Biochemist: The target is an antibiotic biosynthesis monooxygenase from an unclassified Herbaspirillum: MSSSSASSTSAVVFRVDKFVVPAASLDAFITRLRYVHAILVDLPGSVQRHILSQIGGDGEFNVVTFLEWADIDAMTAAVTHVQKRFAEDGFDPKKMVADLGIRADQGFYQKA

The starting binder is a nanobody: EVQLVESGGGLVQAGGSLRLSCVASGITIKNHAMAWYRQPPGNERDWVATILSDRTFYADSVKGRFTVSRDNAKNTLYLQMNSLEPEDTATYYCWDFLHYIWGQGTLVTVSS

In silico complex, binder last:
Amino acid sequence: MSSSSASSTSAVVFRVDKFVVPAASLDAFITRLRYVHAILVDLPGSVQRHILSQIGGDGEFNVVTFLEWADIDAMTAAVTHVQKRFAEDGFDPKKMVADLGIRADQGFYQKA
Amino acid sequence: EVQLVESGGGLVQAGGSLRLSCVASGITIKNHAMAWYRQPPGNERDWVATILSDRTFYADSVKGRFTVSRDNAKNTLYLQMNSLEPEDTATYYCWDFLHYIWGQGTLVTVSS
């Protein structure tokens, strides 16, 4: 049984997702990422948003998204808002990722 | 097939306790960012608690009363709910941030 410790909710949180996106899917995926980031820009505690394309290196991930949240509360509160907007717009992100052949490596980070 | 299945809900008197379980299949949830949300009757789905690896975070309304934990051996997320109040009445859902999936929910009814 794993245990957990309580932590302050005031620390900045980063969500960094890395993707392997087939060349044929790239434009469609970037368009959809811009749609998602447009929802995020007005949310409380959304500090930074970047959609990054690979321009060099041997790494397998050709697209990276970088989100900075003021704290865990802001990040967590955003989930229900974003999911509601997706439902209203008829957008299913899981289906899109599957249909476009995208593989994702997703993670949460704090400043070291 | 990836599934999250919540259980442990039921009818309980105010001041009582319940432990909810969220069993994952088709994925291993070790170190996943996961959360509990709840949807009171006729209302939006609200955040309750989040676990990131071994750090935990709570909404102000449940802090000190609820505890989220994970048992890696059983591939199960838990929510221990103590000092339950009628306003805790809701359908409780678990969420996996990495796979973008919800469970089907488990109903908790707290009578006064």

Where do they meet?

Structural biologist: Mainly along the target's helical stretch from Ile72 to Lys84 and its strand residues Arg15, Gln106 and Phe108. The nanobody uses all three CDR loops and some framework. Numbering is sequential along each chain. All structures and outcomes here are computed, and none comes from an experiment.

Biochemist: What does the first step, Thr56Ser in CDR2, do?

Structural biologist: It is predicted to be tolerated, with no gain. Binder Thr56 hydrogen-bonds to the backbone of target Ser5, whereas serine finds no lasting partner. The bond from binder Thr50 to target Thr76 also goes, so neither seems essential. The starting design remains the template, the best so far, on which each swap is made.

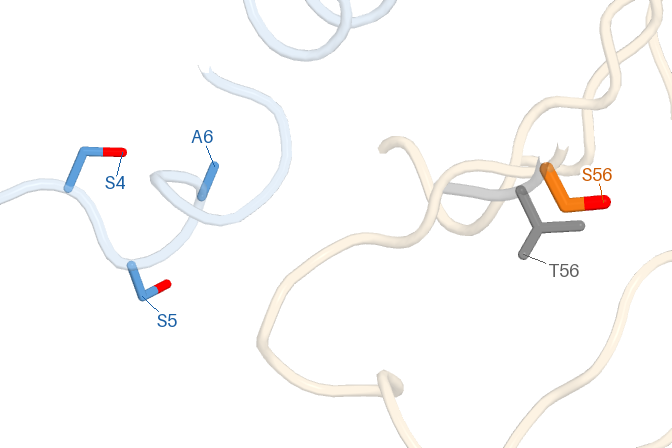
Thr56Ser near target Ser4, Ser5 and Ala6, with the old side chain gray, the new one orange and target residues blue. Here and below, any dashes link polar atoms that lie close in one sampled model; a bond that most other predictions lack is treated as absent in the text.

Biochemist: And Asp54His with Phe57Leu, both in CDR2?

Structural biologist: The pair is predicted to bind far worse. Binder Asp54 has no steady contact, while Phe57 rests against target Thr9 and Ile72. The variant cannot be placed reliably, and this step alone cannot apportion blame.

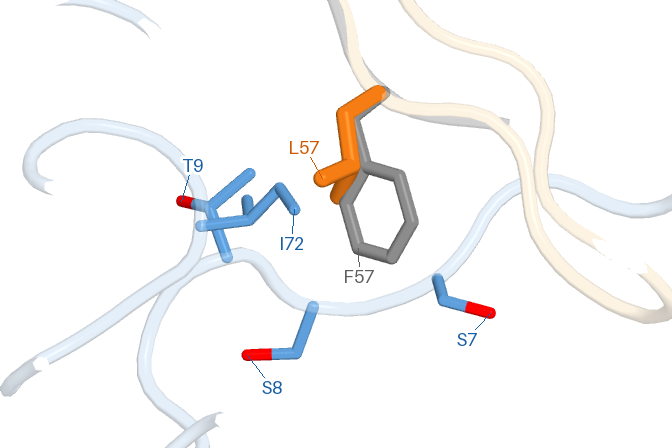
Phe57Leu overlaid on the template's pose, near target Thr9 and Ile72.

Biochemist: What about Phe57Leu alone?

Structural biologist: It too is a far poorer predicted binder, with no dependable placement, so this swap suffices for the damage. Leucine is hydrophobic, but probably cannot cover target Ile72 as a broad ring does.

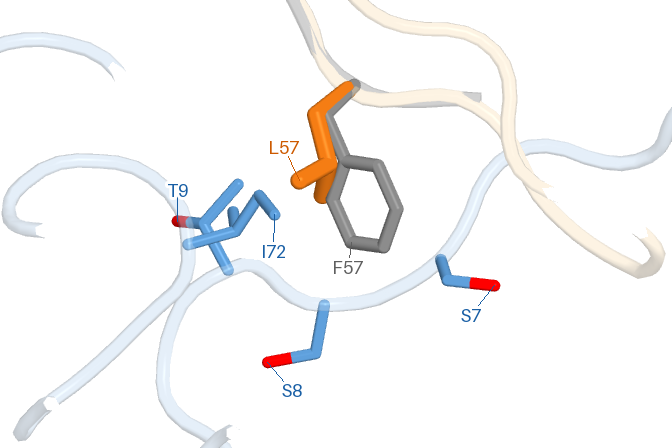
Phe57Leu alone, overlaid beside target Ser7, Ser8, Thr9 and Ile72.

Biochemist: How does Phe97Arg in CDR3 fare?

Structural biologist: It is expected to reduce affinity sharply. The binder's ring lies against target Met75, Val79 and Phe108, and its backbone hydrogen-bonds to Arg15. The variant's position is uncertain, but burying a charge in that greasy patch is probably costly.

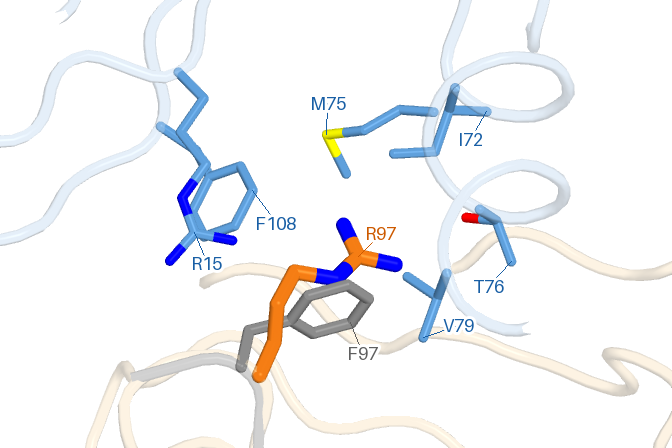
Phe97Arg overlaid among target Arg15, Met75, Val79 and Phe108.

Biochemist: And Arg55Tyr in CDR2 with Ile101Gln in CDR3?

Structural biologist: Together they are predicted to bind worse. In the template, binder Arg55 hydrogen-bonds to target Gln110, and binder Ile101 leans on target Lys94. Either loss could matter, but with two swaps and no trustworthy pose, the cause stays open.

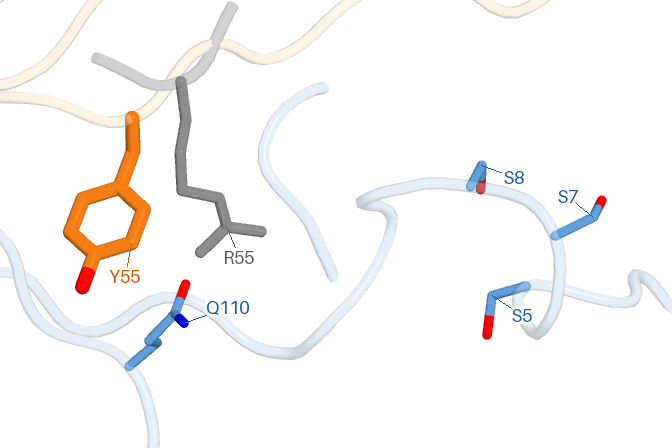
Arg55Tyr near target Ser5, Ser7, Ser8 and Gln110.

Biochemist: What happens with Tyr100Arg in CDR3?

Structural biologist: That is predicted to be very damaging. The tyrosine hydrogen-bonds to target Arg15, so arginine might set two positive charges side by side, although the variant gives no reliable structure to confirm this.

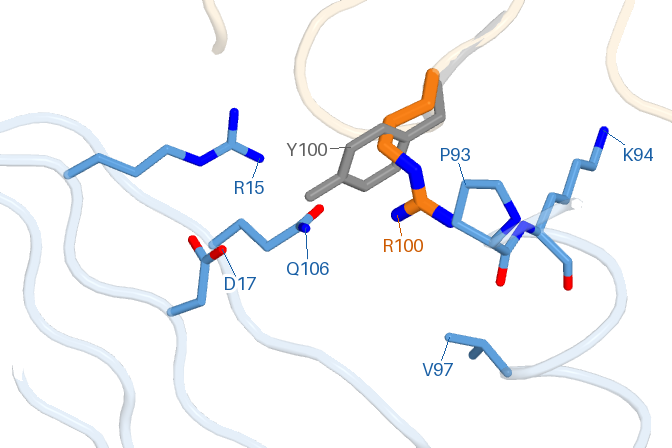
Tyr100Arg overlaid near target Arg15, Pro93 and Lys94.

Biochemist: Back in CDR2, what of Asp54Thr?

Structural biologist: Predicted binding is essentially unchanged, and the template stays. Neither side chain holds on to the target. Binder Leu52 gains a contact with target Phe108, without evident benefit.

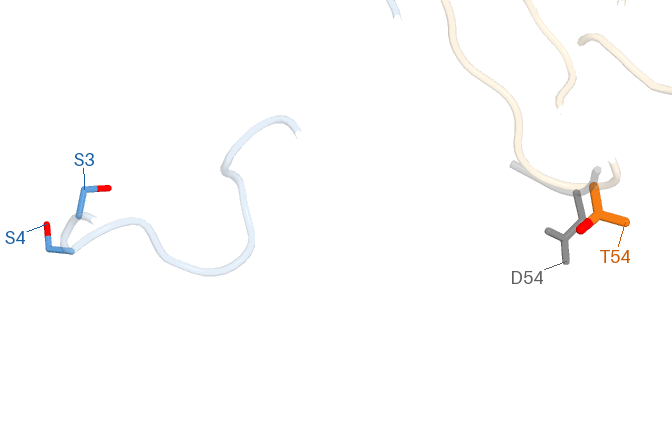
Asp54Thr near target Ser3 and Ser4.

Biochemist: And Thr50Trp with Thr56Ile, in the same loop?

Structural biologist: This variant is predicted to bind much worse. The binder's threonines hydrogen-bond to target Thr76 and Ser5, respectively, and their replacements yield no convincing complex. Tryptophan may crowd the helix, but neither swap is isolated.

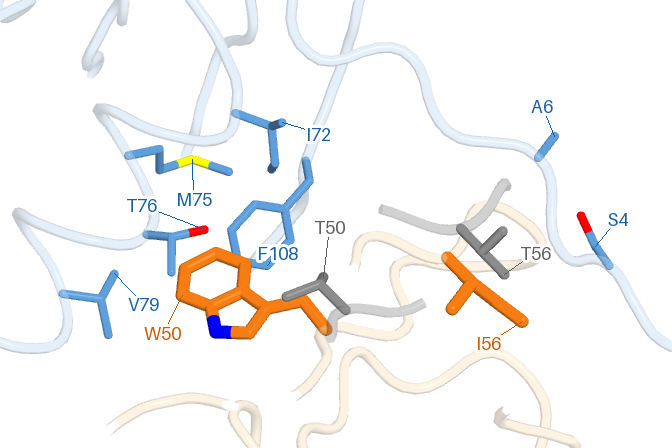
Thr50Trp and Thr56Ile with target Ser4, Ala6, Ile72, Thr76 and Phe108.

Biochemist: What does Asp54His do by itself?

Structural biologist: It is predicted to be neutral and is not kept. Histidine, like aspartate, makes no persistent contact, which supports blaming Phe57Leu in the earlier pair.

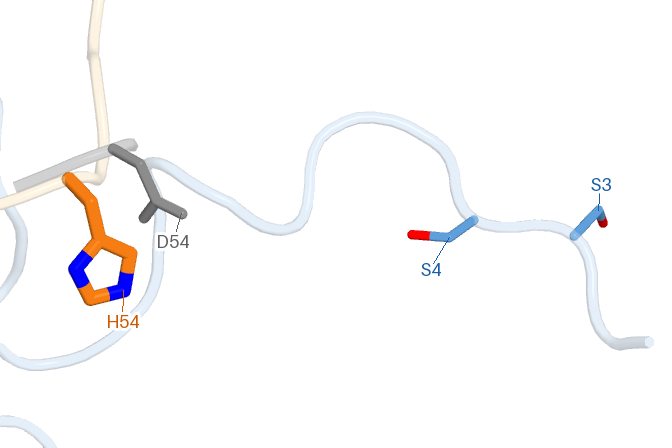
Asp54His near target Ser3 and Ser4.

Biochemist: How about His99Glu in CDR3?

Structural biologist: It is expected to enhance affinity. Histidine only grazes target Lys94, whereas the negatively charged glutamate forms a salt bridge with it, the likely source of the gain. This design becomes the template.

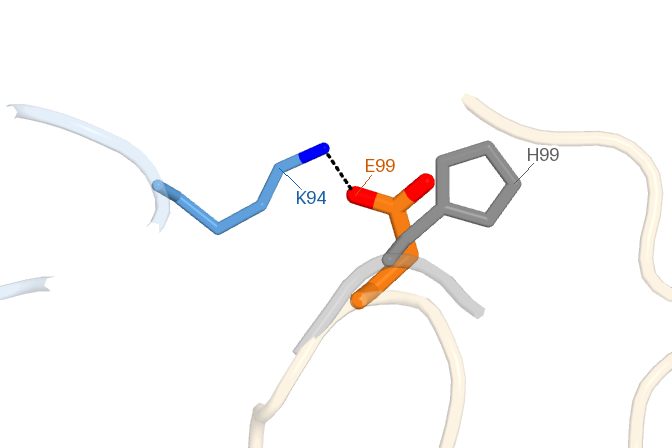
His99Glu beside target Lys94.

Biochemist: What follows from Thr56Gly with Tyr100Trp?

Structural biologist: The result is a better predicted binder, and both swaps are carried forward. Binder position 56 has no steady contact before or after. Binder Tyr100 hydrogen-bonds to target Arg15 and lies against it and Lys94, while tryptophan instead nestles among target Val79, Val82, Gln83, Phe86 and Pro93.

The pose shifts too. Binder Tyr37 trades target Thr76 and Val79 for a hydrogen bond to Thr80, binder Leu52 reaches target Phe108, and binder Thr50 loses its bond to target Thr76. A large ring filling a mostly hydrophobic patch plausibly explains the gain, but glycine may contribute.

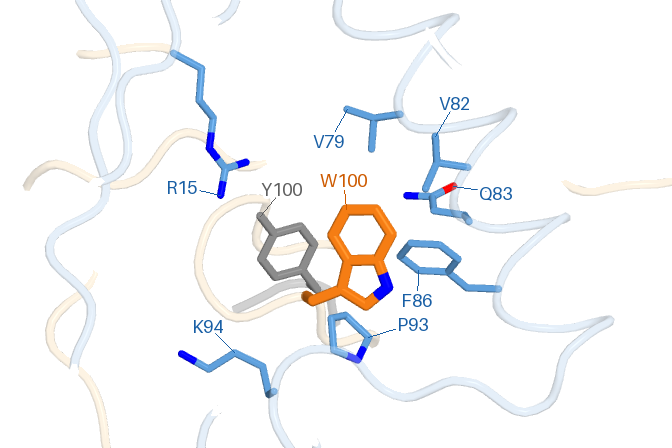
Tyr100Trp with target Arg15, Val79, Val82, Gln83, Phe86, Pro93 and Lys94.

Biochemist: On that template, what does Trp100Gln do?

Structural biologist: It is predicted to bind worse. Glutamine loses target Val79 and Val82 and merely brushes Gln83, Phe86 and Pro93, suggesting that a smaller, polar side chain leaves the patch underfilled. Framework contacts also rearrange, with binder Tyr37 returning to its earlier partners.

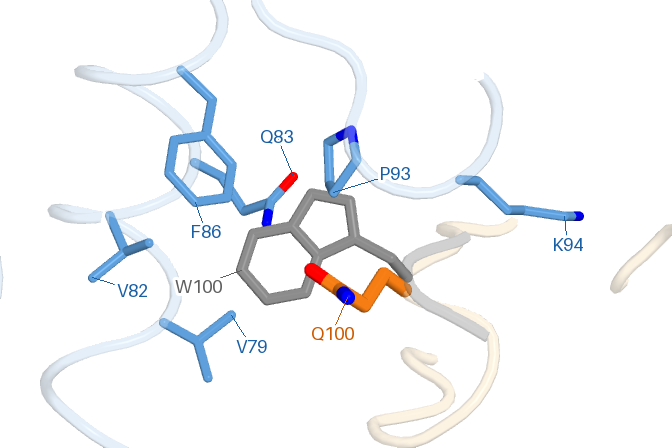
Trp100Gln among target Val79, Val82, Gln83, Phe86 and Pro93.

Biochemist: And Trp100Ile?

Structural biologist: Expected affinity falls steeply. Isoleucine reaches only target Pro93 and Lys94, and new contacts from binder Trp47 to target Asp73 and from the backbone of binder Glu99 to target Lys94 do not compensate. Hydrophobicity alone seems insufficient, though the contacts do not settle why isoleucine fares worse than glutamine.

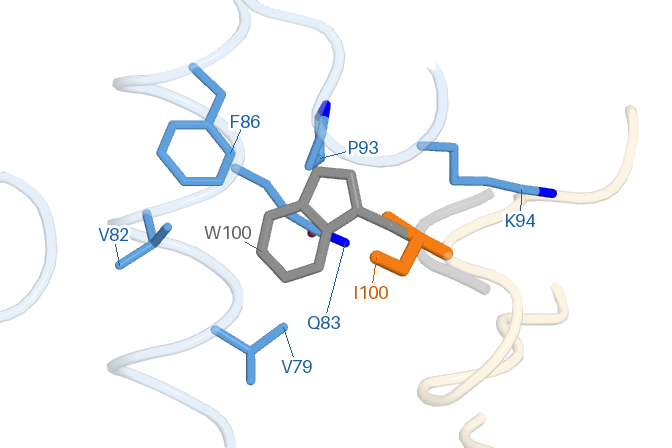
Trp100Ile with target Val79, Phe86, Pro93 and Lys94.

Biochemist: What about the reversal, Glu99His?

Structural biologist: It is predicted to be strongly damaging. The salt bridge to target Lys94 dwindles to a faint touch, and binder Trp100 loses target Val79 and Pro93. Glutamate may therefore help seat its neighbor as well as pair a charge.

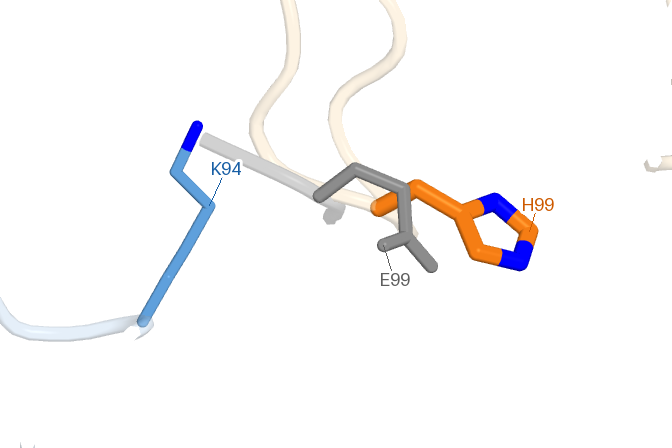
Glu99His beside target Lys94.

Biochemist: How does Phe97Lys fare?

Structural biologist: It makes a much poorer predicted binder. In this template the ring still meets target Met75, Val79 and Phe108, while the lysine variant has no credible placement. As with arginine, exchanging a ring for a charge appears ill suited to this surface.

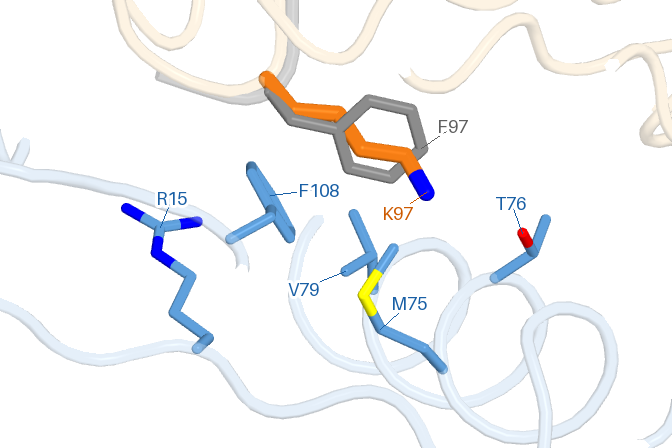
Phe97Lys overlaid among target Met75, Val79 and Phe108.

Biochemist: And Phe57Trp in CDR2?

Structural biologist: This swap is predicted to be highly advantageous and joins the template. Phenylalanine contacts target Thr9 and Ile72, while tryptophan keeps only Ile72. Binder Thr50 regains its hydrogen bond to target Thr76, and binder Phe97 exchanges target Phe108 for Thr76. A broader ring may cover Ile72 better, consistent with leucine's poor showing, but the contacts alone do not explain so large a gain.

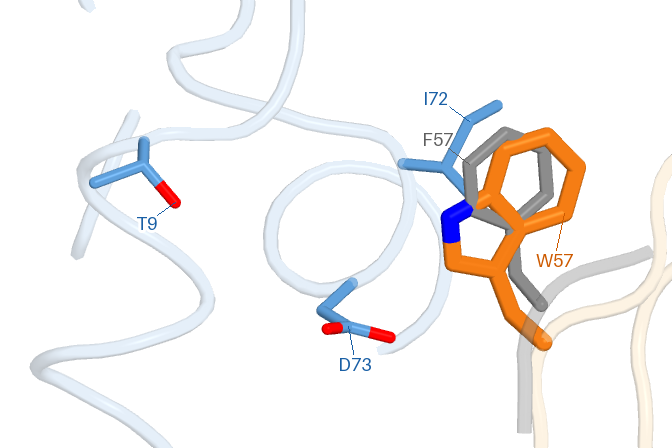
Phe57Trp near target Thr9, Ile72 and Asp73.

Biochemist: Which design is best overall?

Structural biologist: The one carrying Thr56Gly, Phe57Trp, His99Glu and Tyr100Trp, which is predicted to bind far better than the start: EVQLVESGGGLVQAGGSLRLSCVASGITIKNHAMAWYRQPPGNERDWVATILSDRGWYADSVKGRFTVSRDNAKNTLYLQMNSLEPEDTATYYCWDFLEWIWGQGTLVTVSS

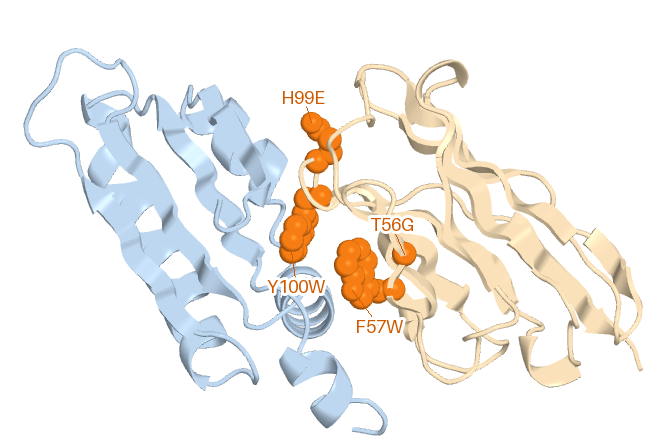
The whole final complex, with the target pale blue, the binder pale orange and side chains that differ from the start as orange spheres.

Biochemist: So what does this target want from a binder?

Structural biologist: The predictions favor three aromatic anchors on the binder: Trp57 against target Ile72, Phe97 against target Met75, Thr76 and Val79, and Trp100 in the patch formed by target Val79, Val82, Gln83, Phe86 and Pro93. They also favor glutamate at binder position 99, paired with target Lys94.

Around these, binder Ala33, Leu52 and Leu98 cover target Phe108. Binder Trp47, Trp95 and Trp102 line the helix, to which Tyr37 and Thr50 add hydrogen bonds and Glu44 a salt bridge. None of these is swapped alone, so their importance is inferred from the model. Binder positions 54 and 56 look permissive, the former accepting histidine or threonine and the latter small residues.

The predictions argue against a positive charge at binder position 97 or 100, a smaller nonaromatic side chain at 57 or 100, and giving up the salt bridge at 99.